The target is an ASCH domain-containing protein from Bacillota.

Target sequence: MIIIKVNEVPNSKESLKARVRRAWRMNVDRLYNQEELAAVYRGEILEVYKIISYKKDEQRPDRVAFELEEISSQLKGKKIIYKTANPATILDVTDLVFV

Starting antibody Fv (each chain numbered sequentially, with H: for heavy, L: for light and no prefix for the target): VH: EVQLVQSGAEVKKPGESLKISCKGSGYPFAYYYVGWVRQMPGKGLEWMGMIHPQFSLIRYSPSFQGQVTISADKSITTAYLQWSSLKASDTAMYYCARPPTGARKGDVVPWGQGTLVTVSS VL: DIVMTQTPLSSPVTLGQPASISCRSSQSIVDNNGNNYLSWLQQRPGQPPRLLIYKASNRASGVPDRFSGSGAGTDFTLKISRVEAEDVGVYYCMQDLNYTITFGGGTKVEIK

Backbone model:
Amino acid sequence: MIIIKVNEVPNSKESLKARVRRAWRMNVDRLYNQEELAAVYRGEILEVYKIISYKKDEQRPDRVAFELEEISSQLKGKKIIYKTANPATILDVTDLVFV
Amino acid sequence: EVQLVQSGAEVKKPGESLKISCKGSGYPFAYYYVGWVRQMPGKGLEWMGMIHPQFSLIRYSPSFQGQVTISADKSITTAYLQWSSLKASDTAMYYCARPPTGARKGDVVPWGQGTLVTVSS
Amino acid sequence: DIVMTQTPLSSPVTLGQPASISCRSSQSIVDNNGNNYLSWLQQRPGQPPRLLIYKASNRASGVPDRFSGSGAGTDFTLKISRVEAEDVGVYYCMQDLNYTITFGGGTKVEIK
Repeated sequence: MIIIKVNEVPNSKESLKARVRRAWRMNVDRLYNQEELAAVYRGEILEVYKIISYKKDEQRPDRVAFELEEISSQLKGKKIIYKTANPATILDVTDLVFV
Repeated sequence: EVQLVQSGAEVKKPGESLKISCKGSGYPFAYYYVGWVRQMPGKGLEWMGMIHPQFSLIRYSPSFQGQVTISADKSITTAYLQWSSLKASDTAMYYCARPPTGARKGDVVPWGQGTLVTVSS
Repeated sequence: DIVMTQTPLSSPVTLGQPASISCRSSQSIVDNNGNNYLSWLQQRPGQPPRLLIYKASNRASGVPDRFSGSGAGTDFTLKISRVEAEDVGVYYCMQDLNYTITFGGGTKVEIK
């Protein structure tokens, strides 16, 4: 699962998706079979997305952009503890620590 | 419709070069892996390697590393498999395919129709 | 490389009877999220392979419900509940846990 930290809560689902889908510094070698992306604000999971595909960002070609689809998830609304300041990270779902 | 269409059959002599093609259509070609599979006559399937066309990220299976070149031209939605010097043991059917990574209910995960390569003196 | 071992090598079956194909991996092909990266392919005579099952148990688009996949970790099974004439062909398991993809040796299903 990819974890994307946002610094503020966007006003809409569309704004949240637009914020989290693009311009991330990530090692593309680690993206094979990464199927889900969670948007997180201060440890709270705001949304979970299915990752449909990934590409170079159109404006920042050294960064990754995702094609995302909203999905139902039992993780939405849950609060997690994570150890890194990195705004984009890859974690196993079994390694999530809930508060 | 989502499909992969391969170039036609090839008859070659040992030592000749060859480049075969796999054209994707009906989906955003550059954003999905395309792989190559060998099937020698009367034998099973062997994964040769794959490419993510946008990143030019190429991964070969160990037994094919250095034996073939995988490439893509995303402007014409086409992947390639290439030999610099063919051997008689390269005689096989070659398929392109998308690996099922990220597949969802209702997705089409295509295989090409195959390209027969015959290498003989 | 993860070695995939299929049994049996050949499965002659009477029309309308069940068939069962086993696939074993040399190491676990389940990720830390619980996904089993095992697929089943069907290759009919003279045709390219096609995807039947992905992630161990999910039927691909257009696959009849007489095909079912099960298993986890290292042991997987493809079942055909009632074999039809069109099911003749070779069946392969495939793993794609990561970039290093491997196939089983194949199981030939034929009508006796």

Every structure and binding outcome here comes from computation rather than experiment.

## Step 1: H:Tyr31 and H:Tyr32

What is the expected affinity change with phenylalanine in place of H:Tyr31 and alanine in place of H:Tyr32? A large decrease. The tyrosines rest against target Lys55 and Ser53, respectively. The variant cannot be placed reliably on the target, so its contacts offer no explanation, and the starting design remains the incumbent.

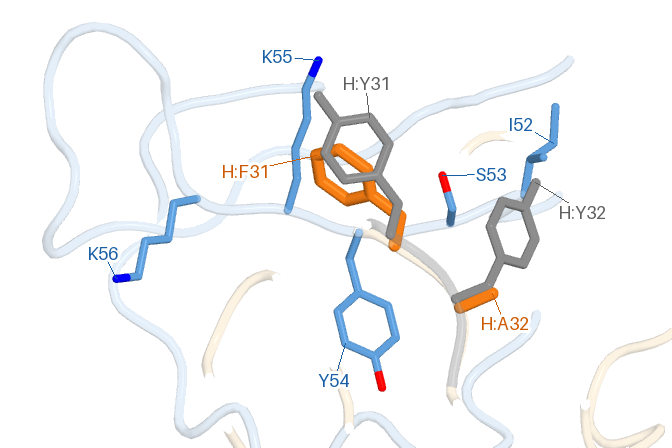
Phenylalanine at H:31 and alanine at H:32 are overlaid on the earlier pose near target Ser53 and Lys55, with old side chains gray, new ones orange and target residues blue. Here and below, any dashes link polar atoms that lie close in one sampled model; some don't hold up in repeat predictions, and the text doesn't count them.

## Step 2: H:Gly102 and L:Asn32

What do valine in place of H:Gly102 and glycine in place of L:Asn32 do to binding? Nothing notable is predicted. The valine finds no stable partner, while L:32 trades a hydrogen bond to target Asp92 for one from its backbone to Thr94. Neither mutation is kept.

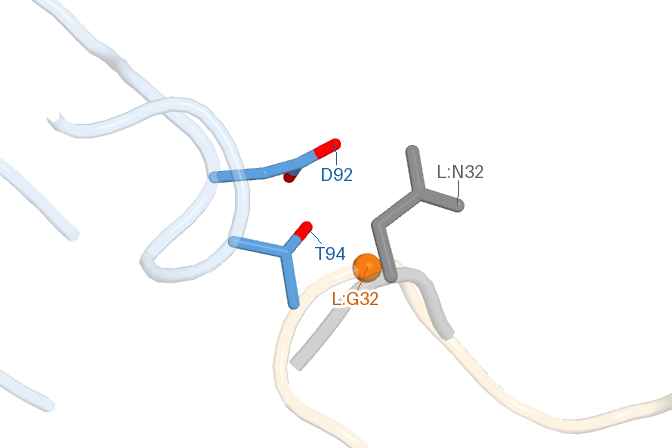
Glycine replaces L:Asn32 near target Asp92 and Thr94.

## Step 3: H:Ala103 and L:Tyr99

Is binding diminished with leucine in place of H:Ala103 and glycine in place of L:Tyr99? No, it is predicted to improve, and both mutations carry forward.

The leucine's backbone hydrogen-bonds to target Lys50, which the alanine only grazes. Glycine gives up the tyrosine's bond to the target Asp29 backbone and most of its contact with Tyr32. However, H:Arg59 now bonds to that backbone, and H:Leu57 settles against Val28 and Asp29. This rearrangement may help, though neither mutation can be credited alone.

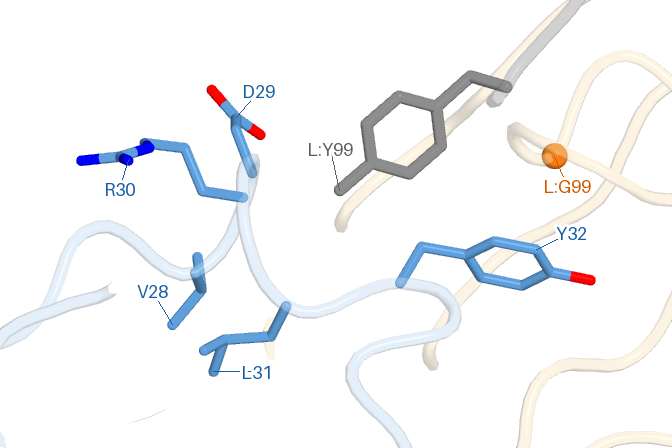
Glycine replaces L:Tyr99 near target Asp29 and Tyr32.

## Step 4: L:Asn32

How is affinity expected to change with serine in place of L:Asn32? Hardly at all. Serine, also small and polar, touches and hydrogen-bonds to target Asp92 as asparagine does. The incumbent stays.

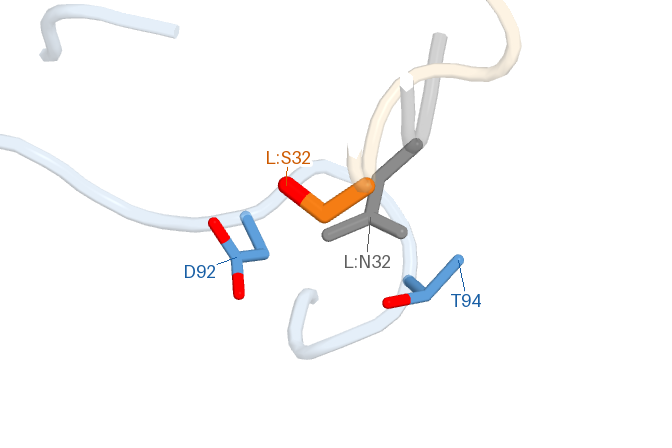
Serine replaces L:Asn32 beside target Asp92 and Thr94.

## Step 5: H:Gln54 and H:Phe55

What happens to binding with arginine in place of H:Gln54 and methionine in place of H:Phe55? It weakens sharply in the prediction, so both are dropped. Arginine brings a positive charge close to target Lys55 and loses the glutamine's bond to the Lys56 backbone. Methionine still meets Val28, Tyr54 and Lys55 but misses Lys56. Repulsion and poorer packing could both contribute.

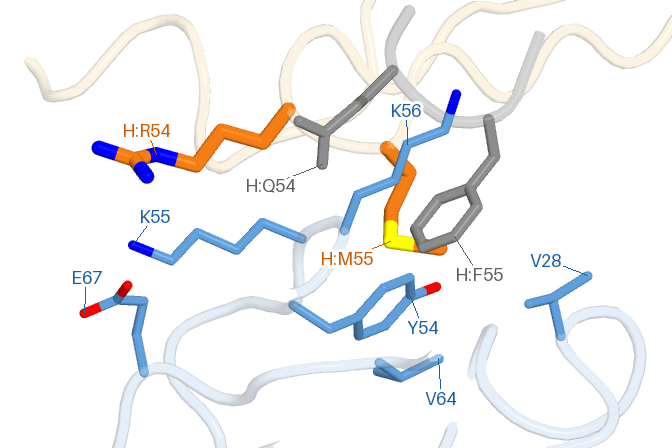
Arginine at H:54 and methionine at H:55 appear with target Val28, Tyr54, Lys55 and Lys56.

## Step 6: H:Phe55

Is binding diminished with glutamine in place of H:Phe55? Yes, predicted binding falls steeply, and phenylalanine stays. Its ring lies against target Val28, Tyr54, Lys55 and Lys56, whereas the variant has no dependable docked structure. This patch, including the lysines' hydrocarbon stems, probably suits an aromatic ring better than a polar amide.

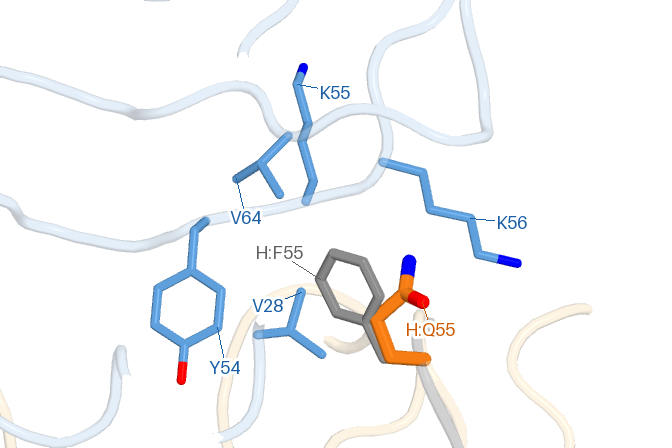
Glutamine at H:55 is overlaid on the earlier pose among target Val28, Tyr54, Lys55 and Lys56.

## Step 7: H:His52 and L:Asn32

What affinity change is expected from aspartate in place of H:His52 and serine in place of L:Asn32? A decrease, so the incumbent stands. Histidine presses against target Tyr54 and hydrogen-bonds to its backbone, while the shorter aspartate scarcely reaches it. The serine keeps its bond to Asp92 and is neutral alone in step 4, which points to the aspartate as the likely cause.

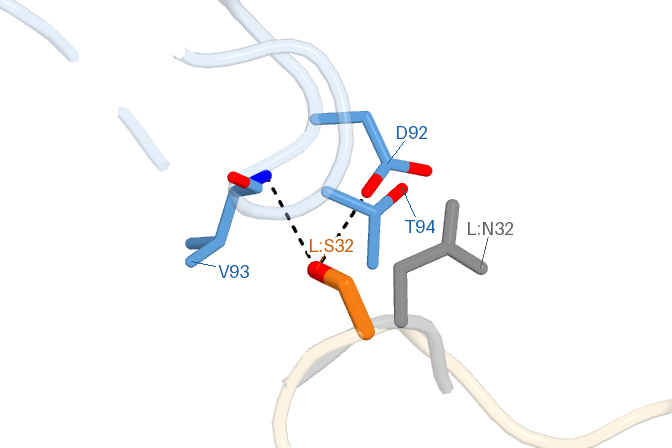
Serine replaces L:Asn32 near target Asp92, Val93 and Thr94.

## Step 8: L:Tyr37

What does arginine in place of L:Tyr37 do to binding? It greatly strengthens predicted binding and joins the incumbent. Both residues hydrogen-bond to the backbone of target Asn33, but where tyrosine merely leans on Glu35, arginine forms a salt bridge. That charge pairing is the likeliest reason for the gain. Neighbors adjust too, with L:Asp31 meeting target Asn33 and L:Asn32 bonding to Gln34.

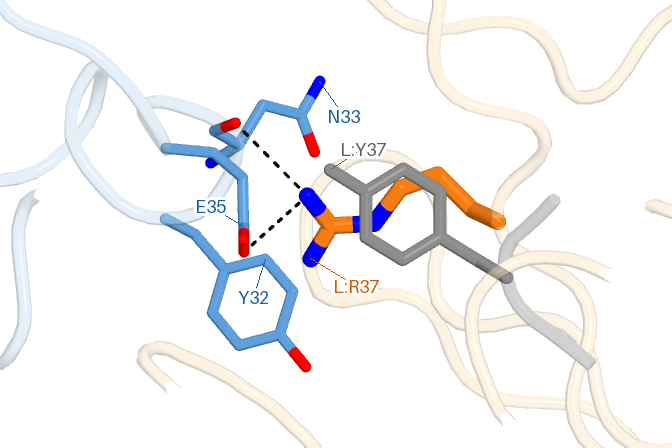
Arginine replaces L:Tyr37 beside target Tyr32, Asn33 and Glu35.

## Step 9: L:Asn32 and L:Asn98

Does binding suffer with valine in place of L:Asn32 and lysine in place of L:Asn98? Yes, the predicted loss is large, and neither is kept. Valine cannot make the side-chain hydrogen bonds to target Gln34 and the Leu91 backbone, and lysine loses L:Asn98's bonds to target Asn33. These losses need not be the cause, since the new residues' shape or charge may matter more.

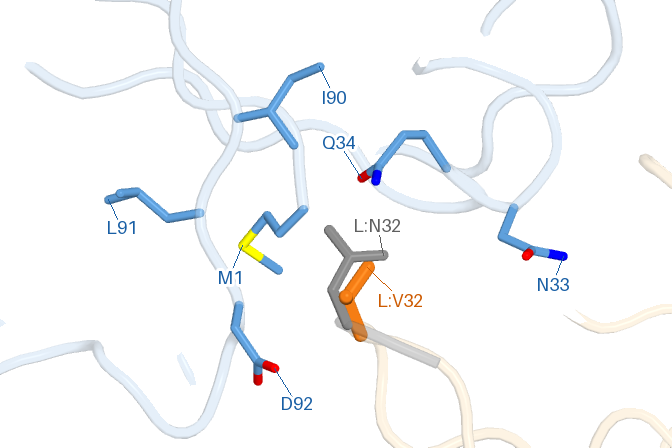
Valine replaces L:Asn32 near target Gln34, Leu91 and Asp92.

## Step 10: H:Leu103 and L:Asn32

Where is affinity expected to go with threonine in place of H:Leu103 and tyrosine in place of L:Asn32? Far down, leaving the incumbent unchanged. H:103 loses its backbone bond to target Lys50. The bulky tyrosine lies against Gln34, Ile90 and Asp92 without the asparagine's side-chain bonds. Either mutation could be responsible.

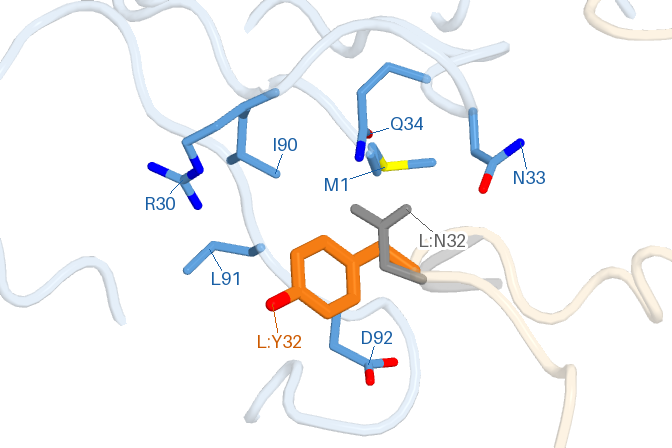
Tyrosine replaces L:Asn32 among target Gln34, Ile90 and Asp92.

## Step 11: H:Tyr32 and H:Gln54

How do phenylalanine in place of H:Tyr32 and aspartate in place of H:Gln54 affect binding? They strengthen it in the model, and both carry forward. Phenylalanine keeps the contact with target Ser53 and adds hydrophobic Ile52. Aspartate preserves the glutamine's contacts with Lys55 and Lys56, and its negative charge plausibly suits them, although no salt bridge appears. The two contributions cannot be separated.

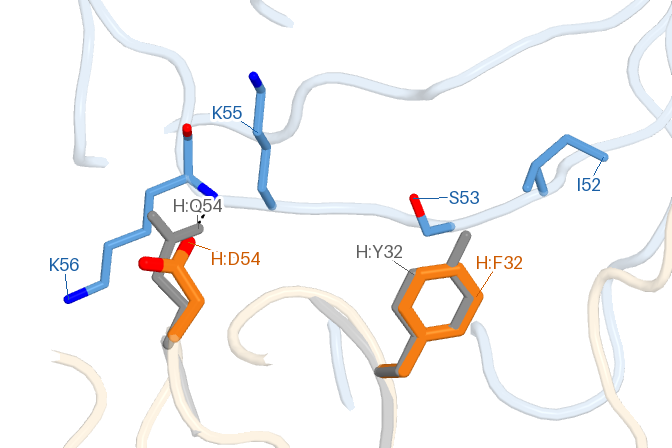
Phenylalanine at H:32 and aspartate at H:54 appear with target Ile52, Ser53, Lys55 and Lys56.

## Step 12: H:Phe55 and L:Asn32

Is binding reduced with methionine in place of H:Phe55 and tyrosine in place of L:Asn32? Yes, computed binding drops, and the pair is set aside. Methionine again misses target Lys56, and tyrosine again swaps hydrogen bonds to Gln34 and Leu91 for packing. Both appear in earlier losing pairs, but neither is tested alone.

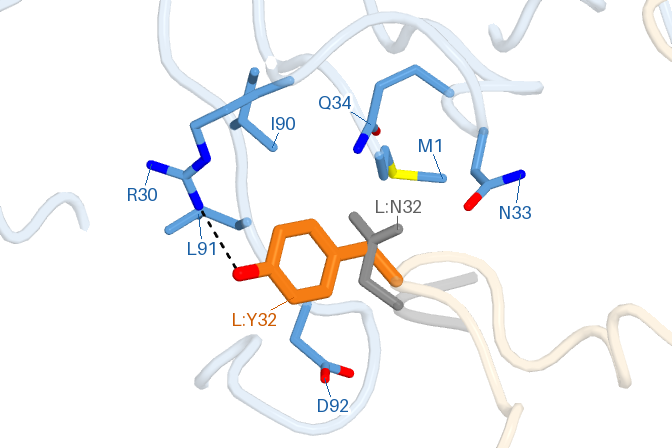
Tyrosine replaces L:Asn32 near target Gln34, Ile90 and Leu91.

## Step 13: L:Asn32 and L:Asn98

What is the expected affinity change with methionine in place of L:Asn32 and threonine in place of L:Asn98? None to speak of, so the incumbent stays. The asparagines' hydrogen bonds disappear just as in step 9, which suggests they are not essential. Flexible methionine may compensate by lying along target Ile90, Leu91 and Asp92.

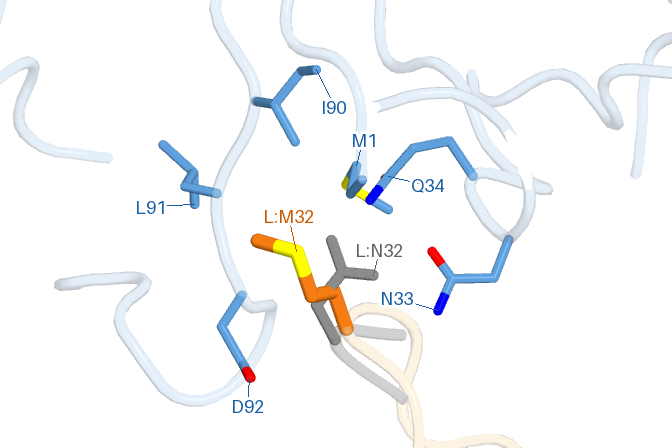
Methionine replaces L:Asn32 beside target Ile90, Leu91 and Asp92.

## Step 14: H:Tyr31 and H:Gly102

What do arginine in place of H:Tyr31 and tyrosine in place of H:Gly102 do to binding? They weaken it in the prediction and are not kept.

Arginine gains a salt bridge to target Glu67 but puts its charge near Lys55. Where glycine makes little contact, tyrosine touches a broad patch including target Tyr32, Glu35 and Ile52. Meanwhile, H:Arg104 loses its own bridge to Glu67 and H:Phe32 leaves Ile52, so the new contacts may displace more useful ones.

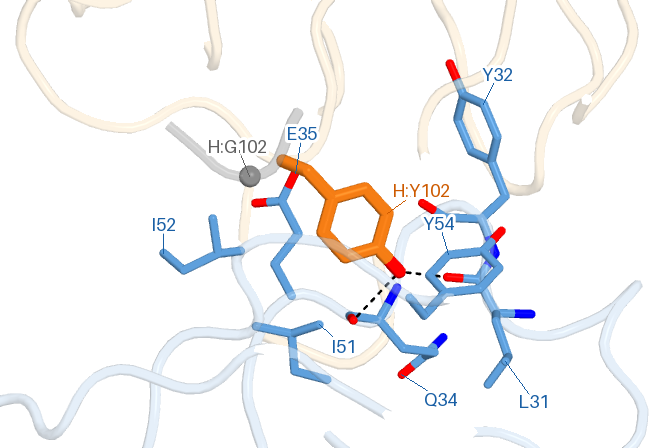
Tyrosine replaces H:Gly102 among target Tyr32, Gln34, Glu35 and Ile52.

## Step 15: H:Phe32 and H:Gly102

Is binding diminished with histidine in place of H:Phe32 and asparagine in place of H:Gly102? No, it is predicted to hold steady, and the incumbent remains. Asparagine adds hydrogen bonds to the backbones of target Gln34 and Ile51. Histidine loses Ile52, and H:Arg104 loses its salt bridge to Glu69, so gains and losses may cancel.

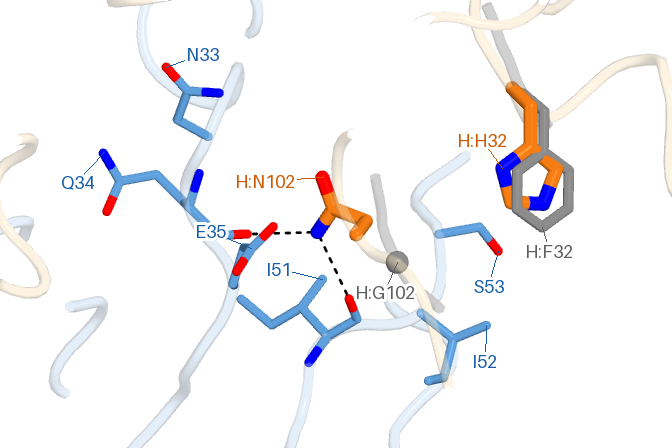
Histidine at H:32 and asparagine at H:102 appear with target Gln34, Ile51, Ile52 and Ser53.

## Step 16: L:Asn33 and L:Arg37

How is affinity expected to shift with glutamine in place of L:Asn33 and tyrosine in place of L:Arg37? Downward, so neither is adopted. Glutamine exchanges a bond to the target Met1 backbone for contact with Val93. Tyrosine removes the salt bridge to Glu35, which step 8 suggests is the main cost.

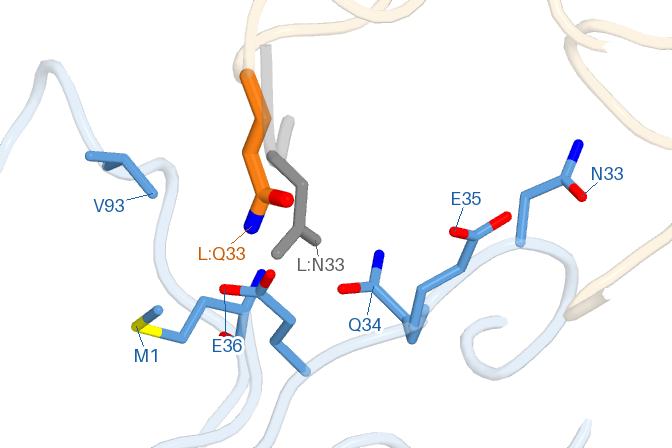
Glutamine replaces L:Asn33 near target Met1 and Val93.

## What this target wants

The best design in the series is the incumbent from step 11, predicted to bind far better than the start. It carries H:Phe32, H:Asp54, H:Leu103, L:Arg37 and L:Gly99.

Final sequence: VH: EVQLVQSGAEVKKPGESLKISCKGSGYPFAYFYVGWVRQMPGKGLEWMGMIHPDFSLIRYSPSFQGQVTISADKSITTAYLQWSSLKASDTAMYYCARPPTGLRKGDVVPWGQGTLVTVSS VL: DIVMTQTPLSSPVTLGQPASISCRSSQSIVDNNGNNRLSWLQQRPGQPPRLLIYKASNRASGVPDRFSGSGAGTDFTLKISRVEAEDVGVYYCMQDLNGTITFGGGTKVEIK

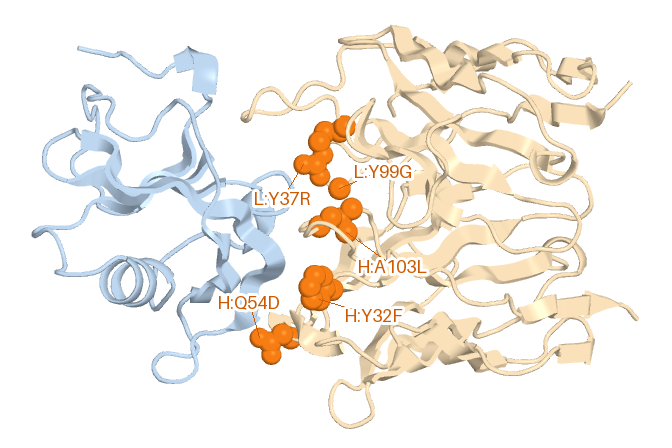
The final complex shows the target in pale blue, the binder in pale orange and side chains that differ from the start as orange spheres.

The predictions most clearly favor arginine at L:37, opposite target Glu35, and phenylalanine at H:55, against Val28 and Tyr54 through Lys56. Histidine at H:52, bonded to the Tyr54 backbone, also appears important. Paired mutations support phenylalanine at H:32 near Ile52 with aspartate at H:54 near the lysines, and leucine at H:103 with glycine at L:99. In the model, H:Arg104 bridges to Glu67 and Glu69, while H:Tyr33, H:Met50 and L:Asp96 gather around target Tyr32, though none of these is varied.

L:32 is more forgiving, with serine, glycine and methionine all appearing in neutral variants, but every pair with valine or tyrosine there loses predicted affinity. Other paired results argue against positive charge beside target Lys55, lysine at L:98 and a bulky ring at H:102. Overall, the predictions favor matched charges and well-placed aromatic rings over simply adding contacts.